Engineer: The target is glutaredoxin 2 from an unclassified Nocardioides: MPLIPPVHHSAGTPATGSQPAAAMRVTVVESEACHFCEDALAALSGFAQDHEFALDVVDIRSQTGQALVQRHRPSLTPLVLVDGEFFSQGRLPRRKFAKLLTARGLDG

The starting binder is a nanobody: EVQLVESGGGVVQPGGSLRLSCVASRIIDYLPLIAWYRQTPGNQRDWLATIRSNGGTYYADSVKGRFTVSRDNAKNTVYLQMNSLRPEDTALYYCRDLGRMYWGQGTLVTVSS

Co-folded model of the target and the binder:
Amino acid sequence: MPLIPPVHHSAGTPATGSQPAAAMRVTVVESEACHFCEDALAALSGFAQDHEFALDVVDIRSQTGQALVQRHRPSLTPLVLVDGEFFSQGRLPRRKFAKLLTARGLDG
Amino acid sequence: EVQLVESGGGVVQPGGSLRLSCVASRIIDYLPLIAWYRQTPGNQRDWLATIRSNGGTYYADSVKGRFTVSRDNAKNTVYLQMNSLRPEDTALYYCRDLGRMYWGQGTLVTVSS
């Protein structure tokens, strides 16, 4: 069995008190030809090696991407959201993201 | 329910090449964000490469130039081409659906003379 346990999206056991915490969801709203978007996705892929969170990528031109831009009004891409709330724009702040993982108990 | 199945692992000599495959068992047209990781015995998991549904790719510095991630949408498969293999590449290799947090079962690669 691998040393890193698999993450299950299914509900935990019906037994008392054993439900896992809700998974953190990170959303990256990206534009085309975006160096900072590539940097953010590489960094987040690396963070996911030891930390359990879901990662979505949304094209800024898509219906969902446009709705997120209208809501959050970023001046730079990528727009990064954590659980639907603004986290950053432009270059991903790695130290800030690492601190968030620690605060959420996701530092592995 | 989606499961990911890795295959293509085996024993190879240093300097050799190997291609790993990652196939989704049910929902095959939508592997939107797939990454490869590896784990050596007694060590933490290492991220290797990520591929998006549009074909965009990203690599860890440790494998850049030696490993290539790709996809074949007709086969709903993501590949990891590993070239110039070294003994330190010996590991259990996993694919992961980053959007759904699914892991594959792993496929073992051994690089030894």

Where does it sit?

Analyst: Across a target helix, from E38 to D50, and the neighbouring strand carrying L55 and V57. The binder's Y37, W47, T50 and Y58 meet the helix, while L33 and the CDR3 loop lie against the strand. Binder R52 and R96 form salt bridges with target E30 and E52, respectively. Numbering is sequential along each chain, with no antibody scheme. None of these binders has been made or tested; structures and outcomes alike are predictions.

Engineer: Would L33W/G99A be a step backward?

Analyst: Yes, predicted binding worsens greatly. W33 in CDR1 keeps target V57 but trades L55 for L41. A99 loses glycine's backbone hydrogen bonds to target R25 and L55, and the binder shifts. Either mutation could be responsible.

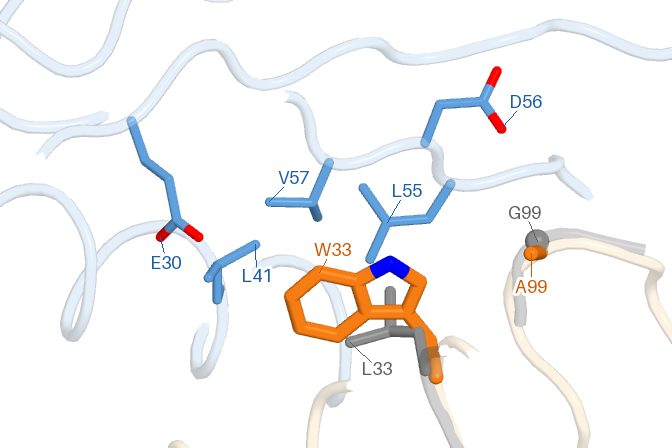
L33W/G99A near target L41, L55 and V57, with old side chains gray, new ones orange and target residues blue. Only one of the repeated predictions is pictured each time, with dashes for its possible hydrogen bonds; the text follows the consensus of the predictions, so the two can differ.

Engineer: How should T50Y/R52N/L98V rank against the starting design?

Analyst: Far below it in predicted binding. Y50 reaches target E38, L41 and A42 but gives up the hydrogen bond to S45. N52 reduces the salt bridge with target E30 to a hydrogen bond, and V98 loses its backbone bond to target L55. The binder moves, and the added packing apparently cannot repay these polar losses.

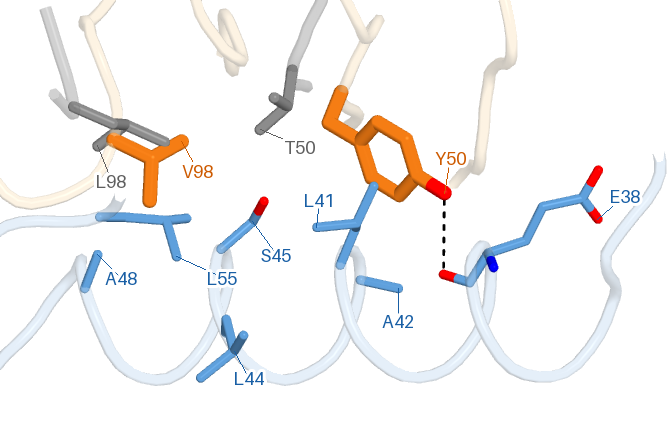
L98V and T50Y near target E38, L41, S45 and L55.

Engineer: Is G99L/R100T likely to gain or lose affinity?

Analyst: It is predicted to gain, and becomes the incumbent. L99 keeps the backbone bond to target L55, drops the one to R25 and rests its new side chain against D56. As the binder resettles, its L98 also meets target S45. Position 100 has no lasting contact either way, so extra packing may explain the gain, though removing arginine's charge could matter too.

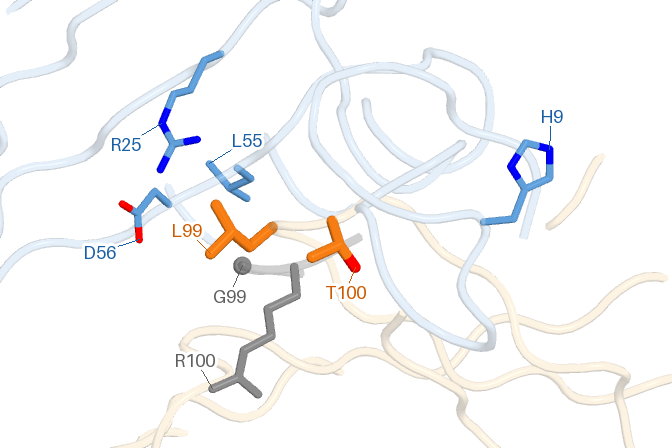
G99L/R100T near target R25, L55 and D56.

Engineer: Does adding R52K/Y58V/L99T outperform that incumbent?

Analyst: It does in the prediction, and all three mutations carry forward. In CDR2, K52 preserves arginine's packing and salt bridge to target E30, the smaller V58 adds target A42 to E38 and L41, and T50 gains target L41. T99 gives up target D56 but still hydrogen-bonds to the L55 backbone. A closer fit against the helix is a plausible reason.

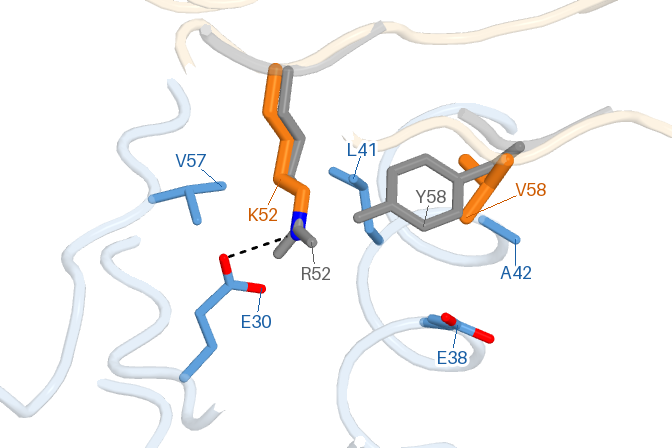
Y58V and R52K near target E30, E38, L41 and A42.

Engineer: Would L33K/L98W/M101F make the binder better?

Analyst: Probably not; its predicted binding is far worse, and it has no reliable placement. Both original leucines touch target L55, so a charge and a bulky ring may suit that hydrophobic patch poorly.

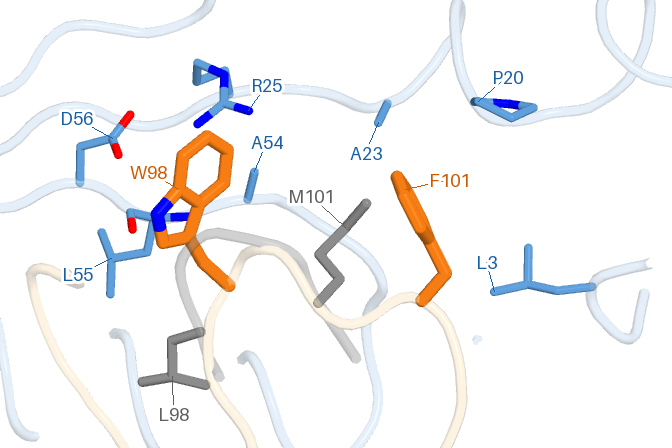
M101F and L98W laid onto the earlier design's pose, near target A23, A54 and L55.

Engineer: Is T50I/V58I/M101L affinity-enhancing, affinity-reducing or neutral?

Analyst: Affinity-reducing, as modelled. I50 lacks the hydroxyl for bonding to target S45, I58 loses target A42, and L101 keeps target F53 and A54 but not A23 or E52. The shifted binder gains a salt bridge from its R45 to target D50, apparently too little to compensate.

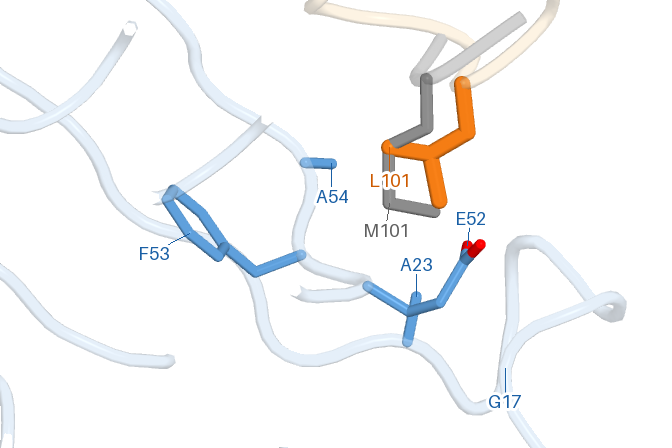
M101L near target A23, E52, F53 and A54.

Engineer: Would R96L/L98I set the binder back?

Analyst: Yes, computed binding weakens. Leucine cannot reproduce R96's salt bridge to target E52 or its hydrogen bond to the A48 backbone. I98 retains leucine's contacts, but the binder moves and its R45 loses a bond to target Q49.

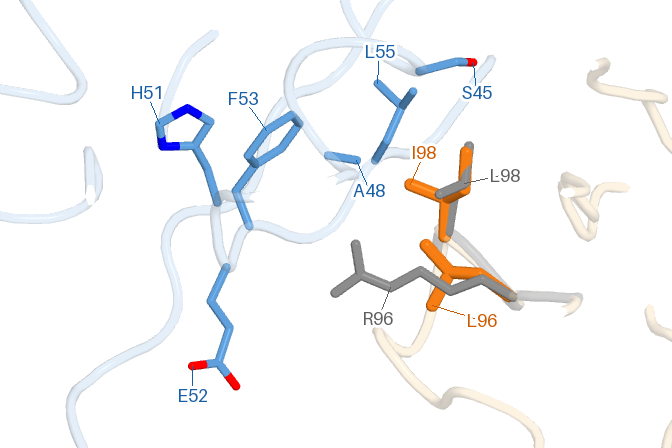
L98I and R96L near target A48, E52 and L55.

Engineer: Where does T50N/Y102W rank against the incumbent?

Analyst: Below it in predicted binding. N50 still bonds to target S45, but both it and binder K52 lose target L41. W102 only grazes target H8, where tyrosine has no stable partner. Threonine may suit position 50 because it offers a methyl for packing beside its hydroxyl.

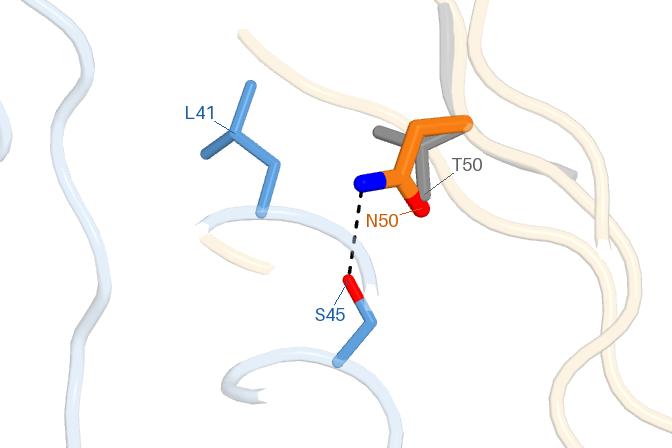
T50N near target L41 and S45, with the old binder laid onto the new pose.

Engineer: Should K52H/M101H gain or lose affinity?

Analyst: A large loss is expected. Histidine, usually uncharged, leaves position 52 touching target V57 and hydrogen-bonded to E30, without the salt bridge. H101 loses target E52 and A54. Binder R96's salt bridge and T99's hydrogen bond also disappear.

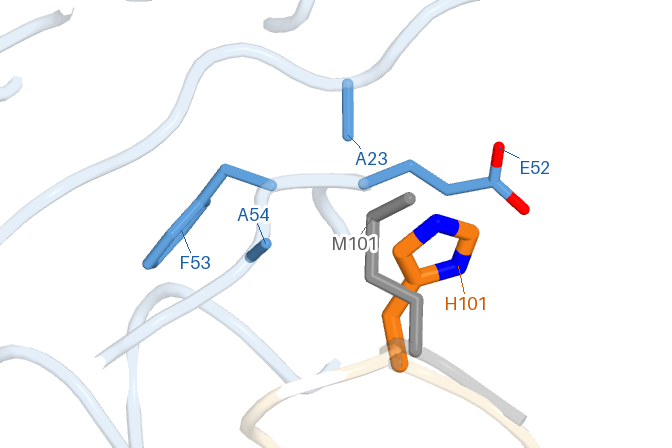
M101H near target A23, E52, F53 and A54.

Engineer: Is it fair to say R96Y/M101N outperforms the incumbent?

Analyst: No, predicted performance is on par, so the incumbent stays. Y96 merely brushes target A48, losing both of arginine's polar links. N101 exchanges methionine's broad packing for contact with target E52 and a hydrogen bond to the F53 backbone, which may compensate.

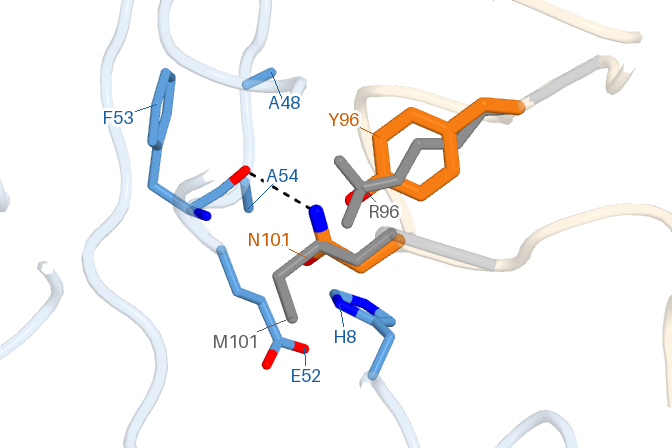
M101N and R96Y near target A48, E52 and F53, with the old binder laid onto the new pose.

Engineer: Would R96H/Y102K improve the binder?

Analyst: Probably not; modelled binding looks unchanged. H96 also loses the bonds to target A48 and E52, and position 102 remains without a steady partner. With no new contact to compensate, R96's bonds seem dispensable.

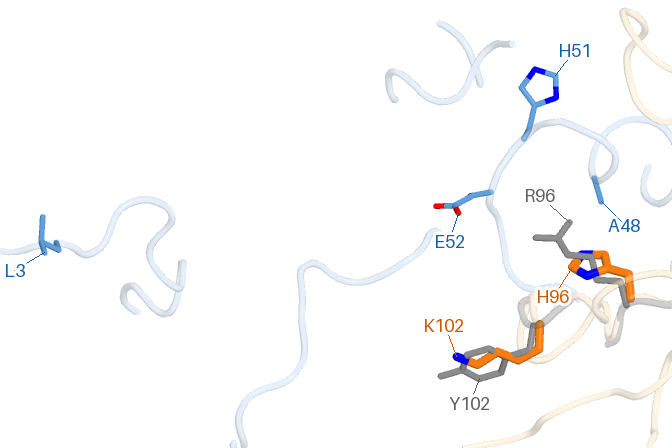
R96H/Y102K near target A48, H51 and E52.

Engineer: How would you classify L33Y/L98V/Y102D?

Analyst: Strongly affinity-reducing, by prediction. Its placement is too uncertain to read new contacts. It replaces both leucines that cover target L55, a plausible cause, although the added negative charge cannot be excluded.

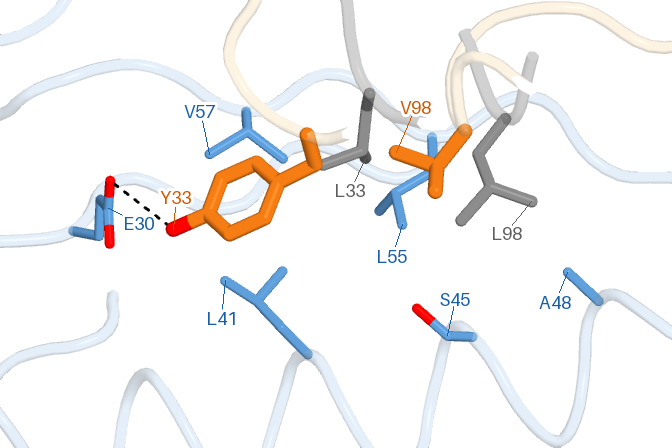
L33Y and L98V near target L41, S45, L55 and V57.

Engineer: Would V58Y/M101A be a step backward?

Analyst: Yes, a large one in predicted binding. Restoring Y58 loses target A42, and binder T50 and K52 come away from target L41. A101 is too short to cover methionine's patch and only skims target F53. Packing thins in both regions, so neither mutation alone takes the blame.

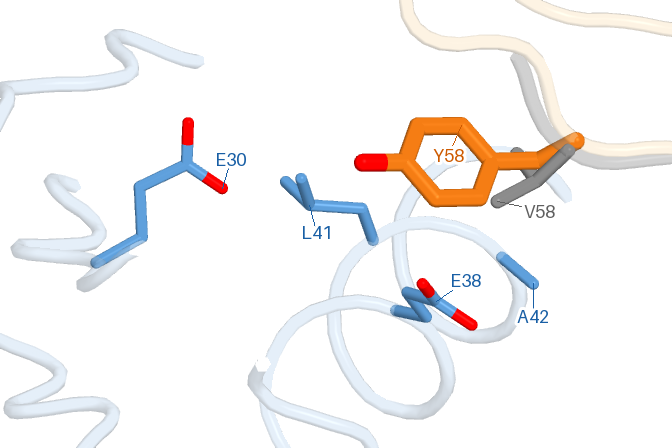
V58Y near target E38, L41 and A42, with the old binder laid onto the new pose.

Engineer: How does L33A/R96G/L98M rank?

Analyst: Below the incumbent, as computed. A33 gives up nearly all of leucine's packing with target L41, L55 and V57, and G96 holds no contact. M98 keeps target L55 but loses S45 as the binder shifts. Reduced hydrophobic coverage may be the cost.

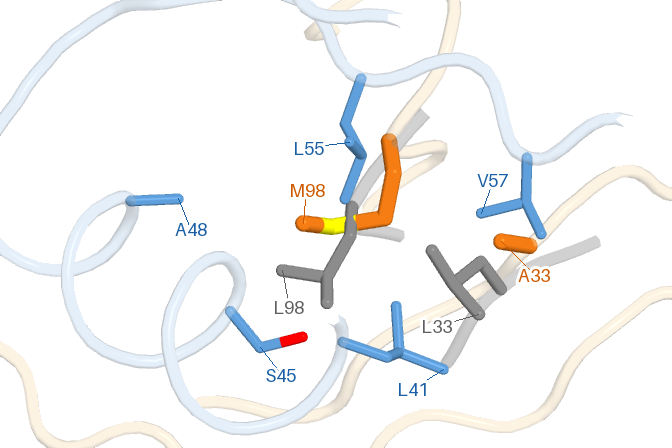
L98M and L33A near target L41, S45, L55 and V57.

Engineer: Is R96L/L98V likely to gain or lose affinity?

Analyst: It is predicted to lose heavily. L96 lets go of the target, while V98 keeps target L55 but loses S45. The binder moves, and its R45 and T99 each lose a hydrogen bond. R96L/L98I suffers less and differs only at 98, suggesting that valine is too short there.

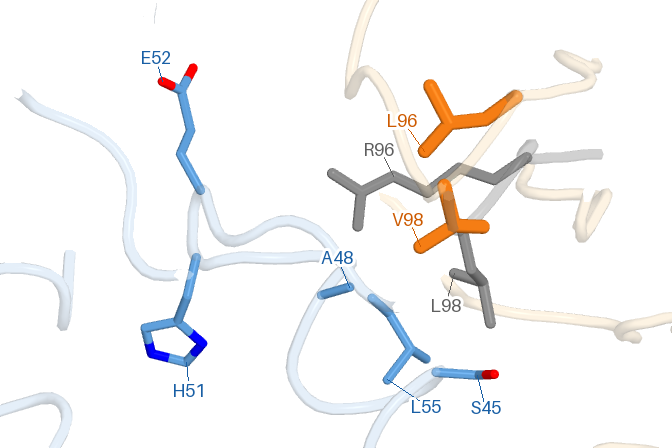
L98V and R96L near target S45, A48, E52 and L55.

Engineer: Does V58W/L98I/M101I outperform the incumbent?

Analyst: No, it is predicted to underperform badly. W58 and I98 keep their predecessors' partners, while I101 trades target A23 and A54 for P20. The binder shifts, costing its T50 packing, R96 salt bridge and T99 hydrogen bond. Altered bulk and branching may disturb the fit.

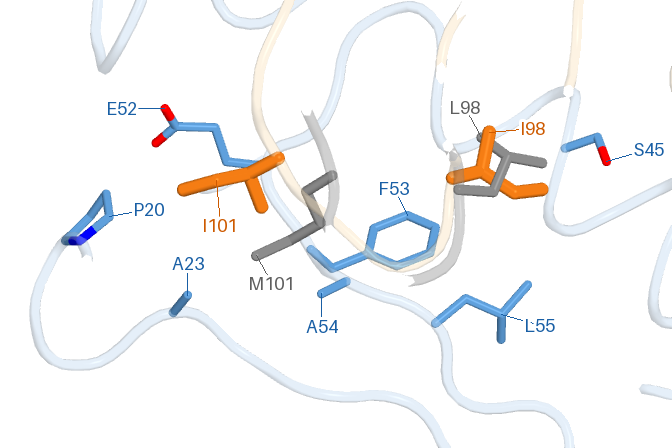
M101I and L98I near target P20, F53 and L55, with the old binder laid onto the new pose.

Engineer: Would M101T/Y102F make the binder better?

Analyst: Probably not; predicted binding is about level. T101 loses target A23 and F53 but hydrogen-bonds to E52, which loses its salt bridge with binder R96. F102 scarcely reaches target Q19. As with N101, a polar bond may offset lost packing.

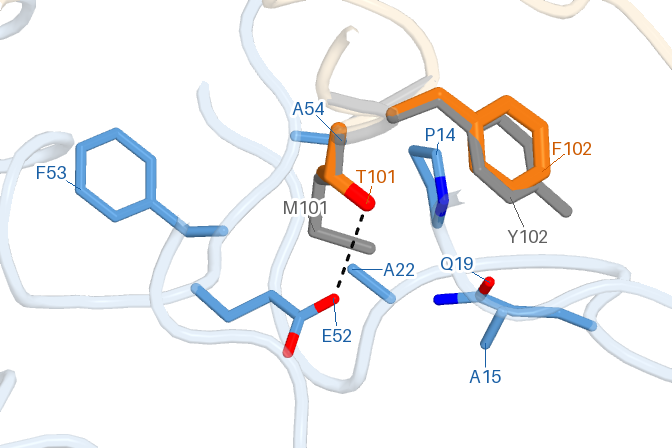
M101T/Y102F near target Q19, E52 and A54, with the old binder laid onto the new pose.

Engineer: Which design is best overall?

Analyst: The one carrying R52K/Y58V/G99T/R100T. Its predicted binding is far better than the start's, with a confidently modelled interface. Its sequence is: EVQLVESGGGVVQPGGSLRLSCVASRIIDYLPLIAWYRQTPGNQRDWLATIKSNGGTVYADSVKGRFTVSRDNAKNTVYLQMNSLRPEDTALYYCRDLTTMYWGQGTLVTVSS

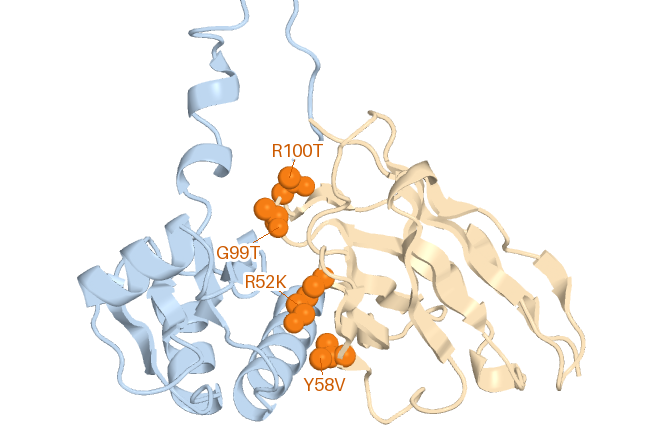
The final complex, with the target pale blue, the binder pale orange and side chains that differ from the start as orange spheres.

Engineer: What does this target want from a binder?

Analyst: The mutations come in groups, so individual preferences are inferences. The predictions favor leucines at binder positions 33 and 98, together covering target L41, L55 and V57, with 98 and 99 hydrogen-bonded to the L55 backbone. Along the helix, they favor binder T50 for target S45 and L41, a compact valine at 58, and a positive charge at 52 facing target E30. Framework residues Y37, R45 and W47 hold the area around target S45 and Q49.

Binder position 101 suits methionine or a small polar residue that makes a hydrogen bond, while 96 and 102 appear more tolerant. The predictions argue against replacing either leucine, removing the charge at 52, putting large rings at 50 or 58, or giving up packing at 101 without a bond in return.